# An antibody Fv against an ABM domain protein

The target was an ABM domain-containing protein from Gammaproteobacteria. The site spanned a helical stretch, the loop after it and neighboring strands with exposed charges. Structures and binding effects alike were computed, so however plausible they seem, none was measured.

Target sequence: MIVIRIRLKVDQENKHALLTHLKTEVQKNKTLSGCLTYSLYQDVSESNTYLLYEEWDNLESFNLYKNSAEFQKIMIALSPLLAGPPDSVYYDSEIVGP

Starting Fv: VH: EVQLQQSGPELVKPGASVKMSCKASGYNSTSLLAHWVKQKPGQGLEWIGYIFLSDGYIKYNEKFKGKATLTSDKSSSTAYMELSSLTSEDSAVYYCARYSTMAYWGQGTLVTVSA VL: DIVMTQSPATLSVTPGDRVSLSCRASQSVYGFLHWYRQKSHESPRLLIKYVSTLESGIPSRFSGSGSGSDFTLSINSVEPEDVGVYYCQNTVAVPATFGSGTKLEIK

The predicted pose of the binder on its target:
């Protein structure tokens, strides 16, 4: 199972636009083949910090998404809204409990 | 308008440490992200890392882990970088830059490591 | 790390020439691509952000284009003050790497 953890920073003036794009992405991507989880969280201690959390059944499914025209489109739209480079980490993971 | 003022040049011996500063003035919303960049004489630009002044979140270029230490003081809008265990390879101009796109640059801090 | 490859390394031109500087990323950087000019003994200056958006105060003779991993900075009529080293940079990931630079010279 592939777990994707992306930490995003946004300046206050871009927050509404960023969330509009990401809420749409979350709704759409929950139905993608191989996507098990696609959720956006806000850091309770820093309101301009967001975590995008994804689980994919395998690397091939994630790579099909990552190489899609849709992914390219959303990345281009988000780029001017972010306060800095995204901090992305990909894990190859196994469920060890419940 | 945002202006970035860096601390003055440093002449230091091998094995020493140096700490430099980058203070932002002007627009109050522009001081959340500080990048650091190295440029050796006659060479290109090398990204060192960034720090968010808002919460102290830091990411380093792996090449500079253990060499560079980033800190900040949000109340004074100042970012700091400390270079440790200096060698001649650390002789360079060090720039700070602000915003995600590095729209604002300091004047640079010259570090000269000389035996 | 994403490697940013710039070509040519040096470009010698006559004022009024149209020039194009190339930047290629080792993987897609999408819209996270920026261009800087550094004049001798100065700090770098942001020219173009997010592939094609001119930074405030940059002359309209500068333009940016490209997508994915292949990008171009164009100057439609070079002026003597355009002499310097031009760098591309990606900010899609950490480290936010720069290209090796293109030196623009006037003949």
């Amino acid at each position: 199972m592939i777990v994707i953890r992306i930490r995003l920073k946004v300046d206050q003036e871009n927050k509404h636009a960023l969330l509009t794009h990401l809420k749409t992405e979350v709704q759409k991507n929950k139905t993608l083949s191989g996507c098990l989880t696609y959720s956006l969280y806000q850091d309770v201690s820093e309101s301009n910090t967001y975590l995008l959390y994804e689980e994919w059944d395998n690397l091939e499914s994630f790579n099909l998404y990552k190489n899609s025209a849709e992914f390219q489109k959303i990345m281009i739209a988000l780029s001017p809204l972010l306060a800095g480079p995204p901090d992305s980490v990909y894990y190859d993971s196994e469920i060890v409990g419940p | 308008e945002v202006q970035l003022q860096q601390s003055g040049p440093e002449l230091v011996k091998p094995g020493a440490s140096v700490k430099m500063s980058c203070k932002a003035s002007g627009y109050n919303s522009t001081s959340l992200l500080a990048h650091w960049v190295k440029q050796k004489p006659g060479q290109g630009l090398e990204w060192i890392g960034y720090i968010f002044l808002s919460d102290g979140y830091i990411k380093y270029n792996e090449k500079f882990k253990g060499k560079a230490t980033l800190t900040s003081d949000k109340s004074s809008s100042t970012a700091y970088m400390e270079l440790s265990s200096l060698t001649s390879e650390d002789s360079a101009v060090y720039y700070c830059a602000r915003y995600s796109t590095m729209a604002y640059w300091g004047q640079g801090t010259l570090v000269t490591v000389s035996a | 790390d994403i490697v940013m490859t710039q070509s040519p390394a040096t470009l010698s031109v006559t004022p009024g020439d149209r020039v194009s500087l190339s930047c290629r990323a080792s993987q897609s950087v999408y819209g996270f691509l920026h261009w800087y000019r550094q004049k001798s003994h100065e700090s770098p200056r942001l020219l173009i952000k997010y592939v094609s958006t001119l930074e405030s105060g940059i002359p309209s003779r500068f333009s940016g284009s490209g997508s994915g991993s292949d990008f171009t900075l164009s100057i439609n009529s070079v002026e003597p003050e355009d002499v310097g080293v031009y760098y591309c940079q990606n900010t899609v990931a950490v480290p936010a790497t720069f290209g090796s630079g293109t030196k623009l010279e006037i003949k």

Numbering ran sequentially along each chain, and antibody residues are labeled heavy-chain or light-chain. Initially, the light chain covered the target's helical stretch from Phe71 to Pro80, while the heavy chain met the target's Ala83 and Pro85 in the loop and Arg7, Lys9 and Asp87 on the strands. Each round modified the best design so far, called the template.

## The charged strands and the helical face

Round 1 combined heavy-chain L32N and D55N with light-chain T91V and A96T. In a word, the prediction was worse, and by a wide margin. No reliable binding arrangement emerged. Heavy-chain Asp55 had formed a salt bridge with target Lys9, which neutral asparagine cannot do, while the other positions had made little or no contact. The missing charge was a plausible cause, but was not tested alone.

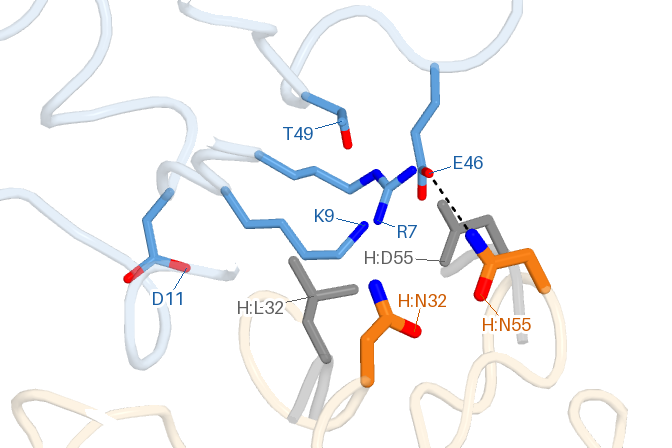
Heavy-chain D55N and L32N near target Arg7, Lys9, Asp11 and Glu46, with old side chains gray, new ones orange and target residues blue. Dashes in these pictures mark polar contacts in a single prediction; a bond that most other predictions lack is treated as absent in the text.

Round 2 tried light-chain F32W, and the predicted result was a setback. Phenylalanine had rested against target Met75, Ser79, Leu82 and Pro86. Tryptophan kept these, reached target Leu78 and hydrogen-bonded to the Met75 backbone. The added contacts did not explain the decline.

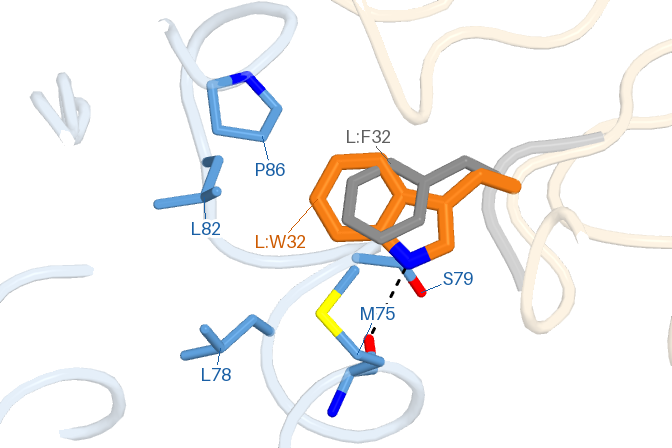
Light-chain F32W beside target Met75, Leu78, Ser79, Leu82 and Pro86.

In round 3, light-chain Y30M was a large step backward from the template in predicted binding. Tyrosine had lain across target Phe71, Gln72 and Met75; with methionine, the complex could not be modelled confidently. This patch probably suited a flat, rigid ring better than a flexible chain.

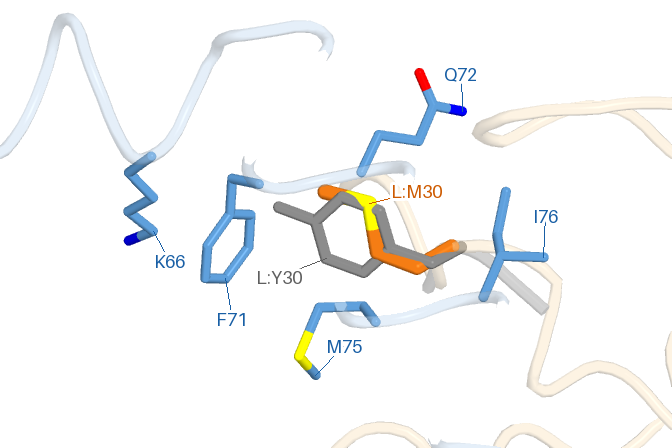
Light-chain Y30M near target Phe71, Gln72 and Met75.

Round 4 made light-chain G31N, and the computed verdict was better. Glycine had only grazed target Ile76 and Ser79. Asparagine nestled against Ile76 and hydrogen-bonded to its backbone and to Ser79, apparently supplying polar partners that the helix could use. This design became the template.

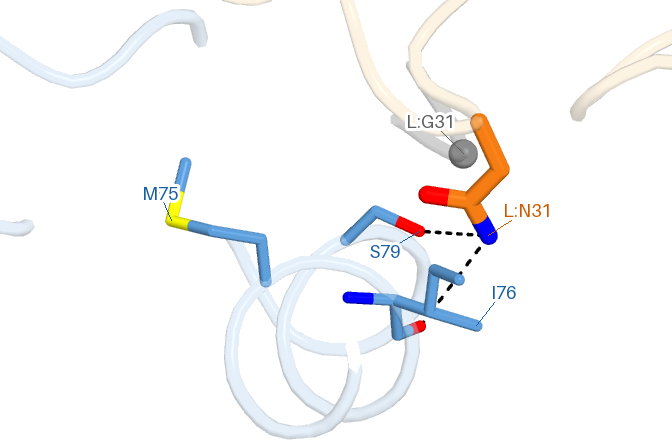
Light-chain G31N beside target Met75, Ile76 and Ser79.

Round 5, heavy-chain Y57R, amounted to a major predicted setback. Tyrosine had hydrogen-bonded to target Arg7 and Asp87 and leaned on Arg7 and Lys9. Arginine lost those bonds and brought positive charge near both basic residues. Heavy-chain Tyr50 also lost its bond to the target Pro85 backbone. Repulsion may have contributed, at least in this template.

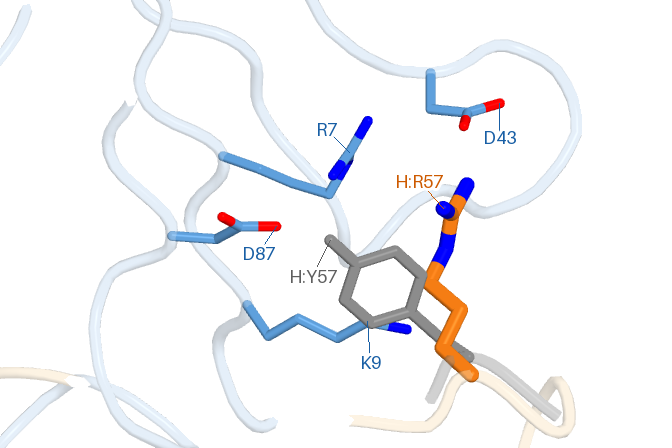
Heavy-chain Y57R among target Arg7, Lys9, Asp43 and Asp87.

Round 6 returned to light-chain F32W, now alongside light-chain Asn31, and predicted binding neither gained nor lost. Tryptophan kept phenylalanine's contacts, added target Pro86 and again bonded to the target Met75 backbone. The larger ring seemed tolerable here, but had helped in neither setting.

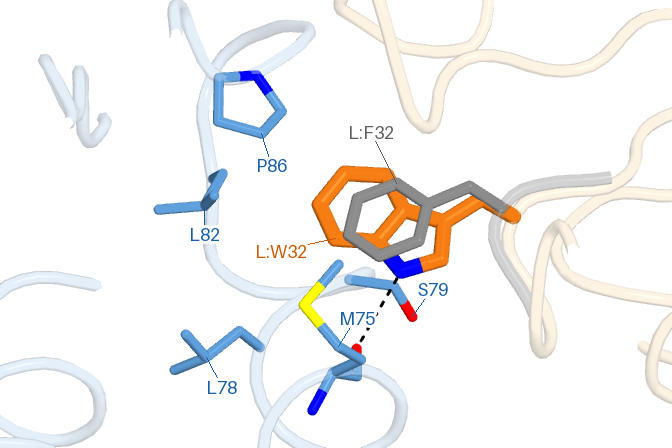
Light-chain F32W with target Met75, Ser79, Leu82 and Pro86.

Round 7 joined heavy-chain L33F and S100P to light-chain Y30L, and the prediction came out far worse. Heavy-chain Phe33 pressed more closely on the target loop than leucine had, and heavy-chain Pro100 still met target Ala83. Light-chain Leu30, however, kept only Met75 of the target patch that tyrosine had covered, and light-chain Asn31 lost its backbone bond. Losing the ring was a likely contributor, given round 3.

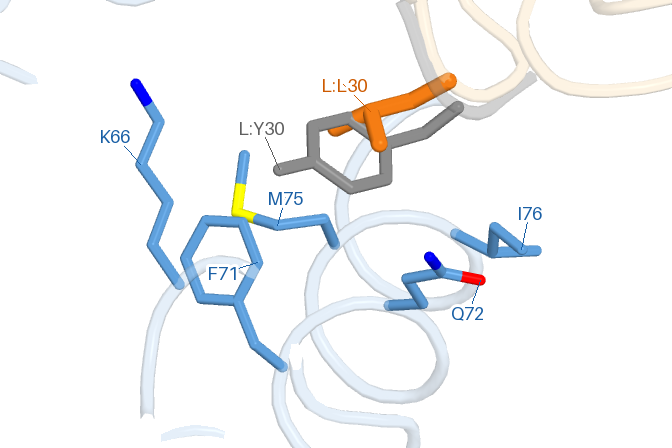
Light-chain Y30L near target Phe71, Gln72, Met75 and Ile76.

## The loop and its flanks

Round 8 introduced heavy-chain S29Y, F52W, S54D and S100H, together a predicted improvement. Heavy-chain His100 extended serine's contact with target Ala83 to Gly84 and Pro85, and hydrogen-bonded to the target Leu82 backbone. Heavy-chain Trp52 also reached target Gly84, whose lack of a side chain lets rings approach closely.

Heavy-chain Asp54 formed a new salt bridge with target Lys9, despite lying near acidic target Glu46, while heavy-chain Tyr29 made no lasting contact. No substitution could be credited alone, and all four entered the template.

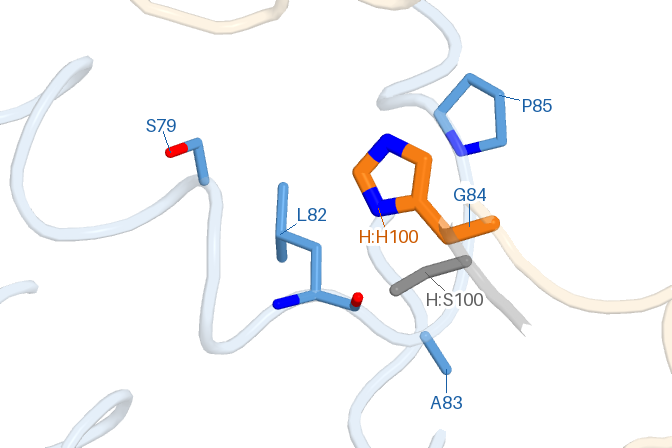
Heavy-chain S100H beside target Leu82, Ala83, Gly84 and Pro85.

In round 9, light-chain N31S, F32I, Y50F and V94S put predicted binding far behind the template. Light-chain Ser31 lacked asparagine's hydrogen bonds, and light-chain Phe50 lacked tyrosine's bond to the target Ser79 backbone. Light-chain Ile32 retained only target Ser79, leaving the hydrophobic Met75, Leu82 and Pro86. Light-chain position 94 stayed out of contact. The grip on the helix had apparently weakened in several places at once.

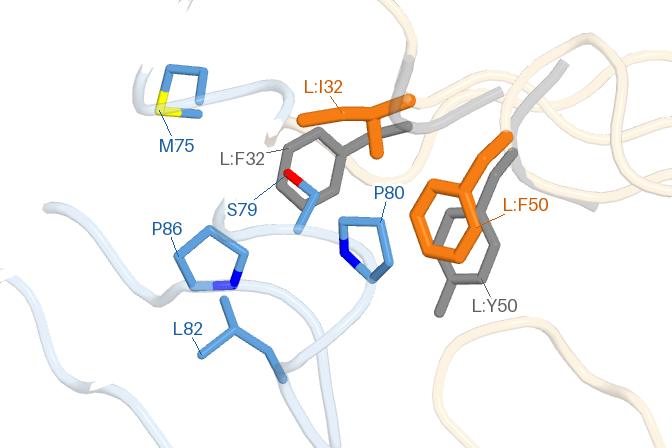
Light-chain F32I and Y50F near target Met75, Ser79, Pro80, Leu82 and Pro86.

Round 10 paired heavy-chain D54Y with light-chain Y30N, Y50K and T91L. The computed outcome was much worse, and no dependable complex was found. The substitutions removed an acidic partner of target Lys9 and the rings over target Phe71 and Pro80, and enlarged a residue beside target Pro85. Any of these could have mattered.

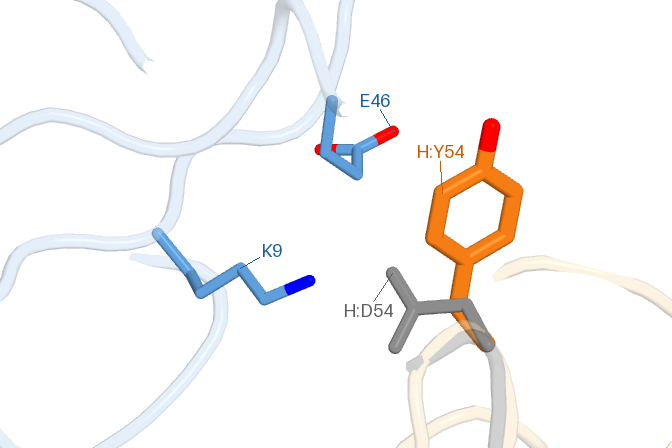
Heavy-chain D54Y near target Lys9 and Glu46, with the variant overlaid on the template's pose.

Round 11 brought heavy-chain L33P and Y50F with light-chain Y50S, for a predicted setback. Heavy-chain Pro33 met target Ala83, and heavy-chain Phe50 still touched target Pro85. Light-chain Ser50 hydrogen-bonded to target Ser79 but gave up tyrosine's packing against Ser79 and Pro80. The antibody shifted, and heavy-chain His100 lost its bond to target Leu82. A hydroxyl alone may have been a poor replacement for the ring.

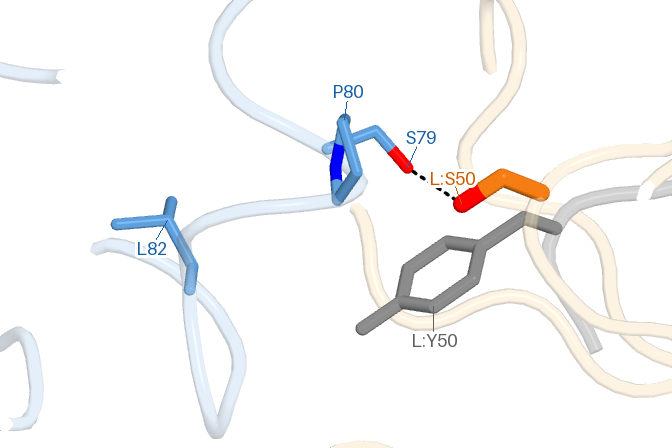
Light-chain Y50S beside target Ser79, Pro80 and Leu82.

In round 12, heavy-chain H35R and Y57M with light-chain N31Y and T91Y marked a steep retreat in predicted binding. The antibody had no convincing placement. Heavy-chain His35 and light-chain Thr91 had both touched target Pro85, so larger replacements may have crowded it. The side chains that had hydrogen-bonded to target Asp87 and Ile76 were also replaced, leaving the cause unresolved.

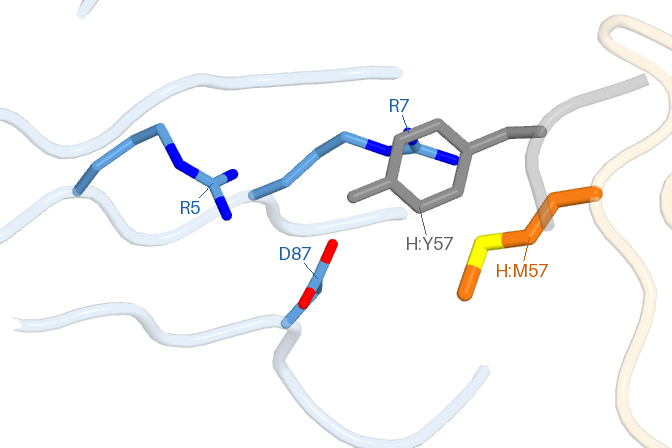
Heavy-chain Y57M near target Arg5, Arg7 and Asp87.

## CDR-H1, CDR-H3 and the light-chain contacts

Round 13 combined heavy-chain Y57R and Y99G with light-chain Y30F. The prediction, in a word, was better, and all three joined the template. Light-chain Phe30 covered the same patch as tyrosine, suggesting that the hydroxyl was dispensable. Heavy-chain Arg57 again sat near the like-charged target Arg7 and lost tyrosine's bond to target Asp87.

Heavy-chain Gly99 merely brushed target Ala83, but heavy-chain Tyr29 now reached target Lys9, Val10 and Asp11. Removing the bulky heavy-chain Tyr99 may have let the loops settle differently, offsetting the cost of arginine seen in round 5, though nothing isolated that effect.

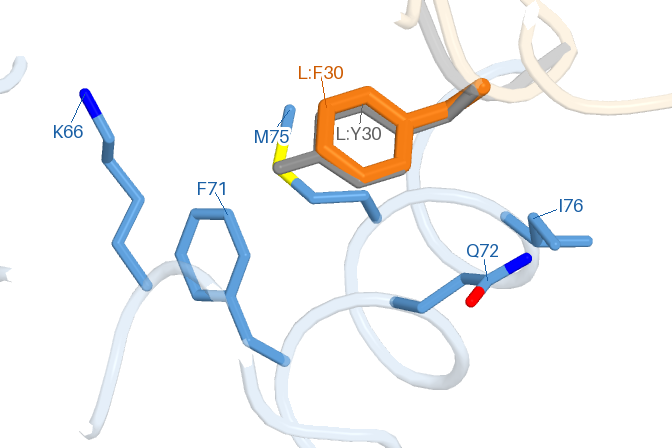
Light-chain Y30F beside target Phe71, Gln72 and Met75.

Round 14, light-chain N31T, was a neutral change in the predictions, so the template stood. Threonine still touched target Ile76 and hydrogen-bonded to target Ser79, although the backbone bonds made by light-chain Asn31 and Tyr50 disappeared. Modest bulk with a bond to Ser79 seemed sufficient.

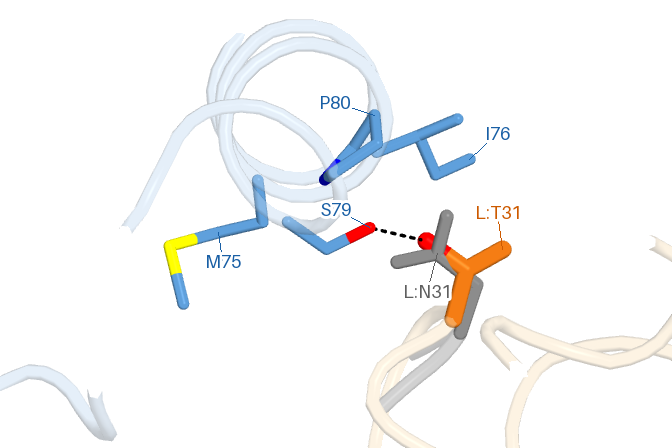
Light-chain N31T beside target Ile76, Ser79 and Pro80.

In round 15, heavy-chain Y29S, W52Y and H100A with light-chain A96V left predicted binding level with the template, which was retained. Heavy-chain Ser29 lost tyrosine's contacts, heavy-chain Tyr52 lost target Gly84, and heavy-chain Ala100 kept only its packing against target Ala83. Light-chain Val96 skimmed target Pro85. Meanwhile, heavy-chain Leu32 engaged target Asp11 and Asn48, perhaps compensating. The heavy chain thus appeared to have more than one workable arrangement.

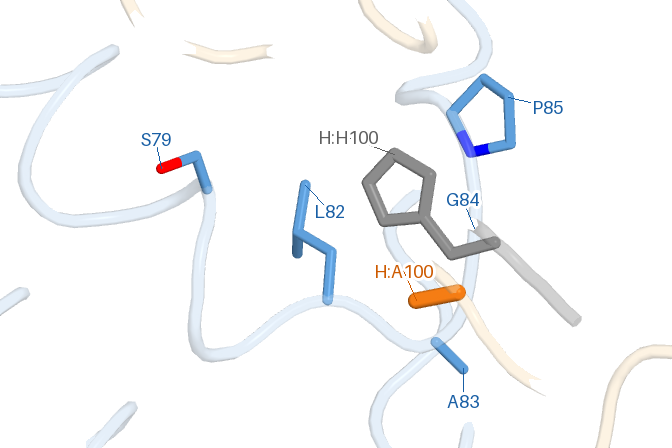
Heavy-chain H100A near target Leu82, Ala83, Gly84 and Pro85.

Round 16 made heavy-chain D55Q and H100Q with light-chain F30V and Y50W, and the computed verdict was far worse. Heavy-chain Gln55 traded the salt bridge with target Lys9 for a hydrogen bond to target Arg7. Heavy-chain Gln100 bonded to the target Ser79 and Leu82 backbones but left Ala83 and Pro85. Light-chain Val30 abandoned the target Phe71 patch for Ile76, and light-chain Trp50 kept tyrosine's packing without its bond. The new polar contacts apparently could not repay these losses.

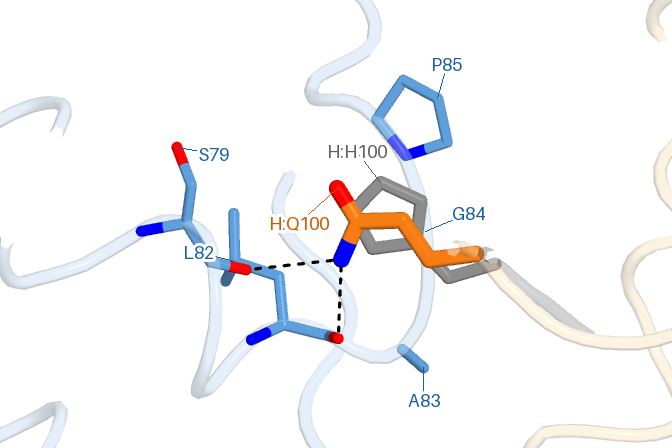
Heavy-chain H100Q near target Ser79, Leu82, Gly84 and Pro85.

Round 17 combined heavy-chain L33N and Y50W with light-chain F32I and Y50L, a severe predicted setback. The heavy-chain replacements made much the same contacts as before. Light-chain Ile32 again held only target Ser79, and light-chain Leu50 only target Pro80. Heavy-chain Thr30 and His100 and light-chain Asn31 lost backbone bonds. As in round 9, stripping aromatic cover from the helix probably contributed.

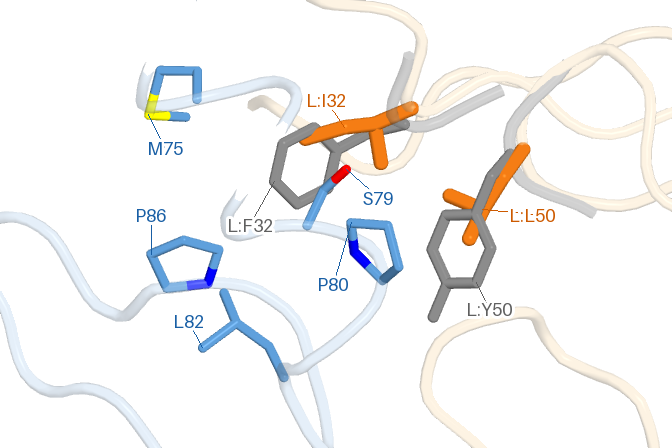
Light-chain F32I and Y50L near target Met75, Ser79, Pro80, Leu82 and Pro86.

## The whole interface

The best design came from round 13, with a confidently modelled interface and far better predicted binding than the start. It carried heavy-chain S29Y, F52W, S54D, Y57R, Y99G and S100H, and light-chain Y30F and G31N.

Final Fv: VH: EVQLQQSGPELVKPGASVKMSCKASGYNYTSLLAHWVKQKPGQGLEWIGYIWLDDGRIKYNEKFKGKATLTSDKSSSTAYMELSSLTSEDSAVYYCARGHTMAYWGQGTLVTVSA VL: DIVMTQSPATLSVTPGDRVSLSCRASQSVFNFLHWYRQKSHESPRLLIKYVSTLESGIPSRFSGSGSGSDFTLSINSVEPEDVGVYYCQNTVAVPATFGSGTKLEIK

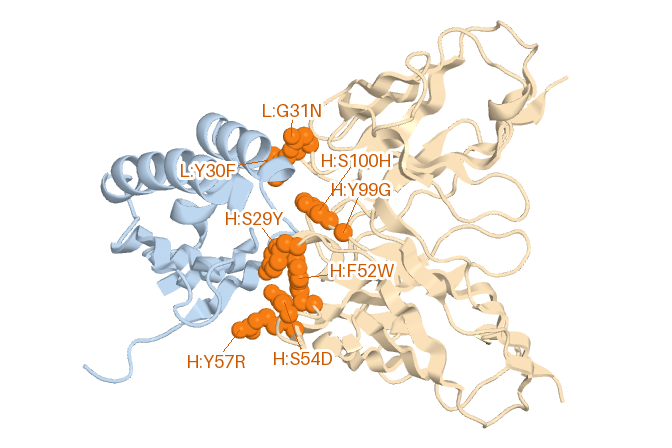
The final complex, with the target pale blue, the antibody pale orange and side chains differing from the start shown as orange spheres.

On the target's helical face, the predictions favored phenylalanine or tyrosine at light-chain 30, phenylalanine at light-chain 32 and tyrosine at light-chain 50, with asparagine or threonine at light-chain 31 bonding to target Ser79. On the heavy-chain side, they favored aspartates at 54 and 55 facing target Lys9, and aromatic residues at 50 and 52 along the target loop, though these were never tested singly. Heavy-chain 29 and 100 appeared more forgiving.

The predictions disfavored designs that removed those light-chain rings, neutralized the partners of target Lys9 or placed bulky residues at heavy-chain 35 or light-chain 91 beside target Pro85. Arginine at heavy-chain 57 was costly alone and appeared in an improved design only with other substitutions.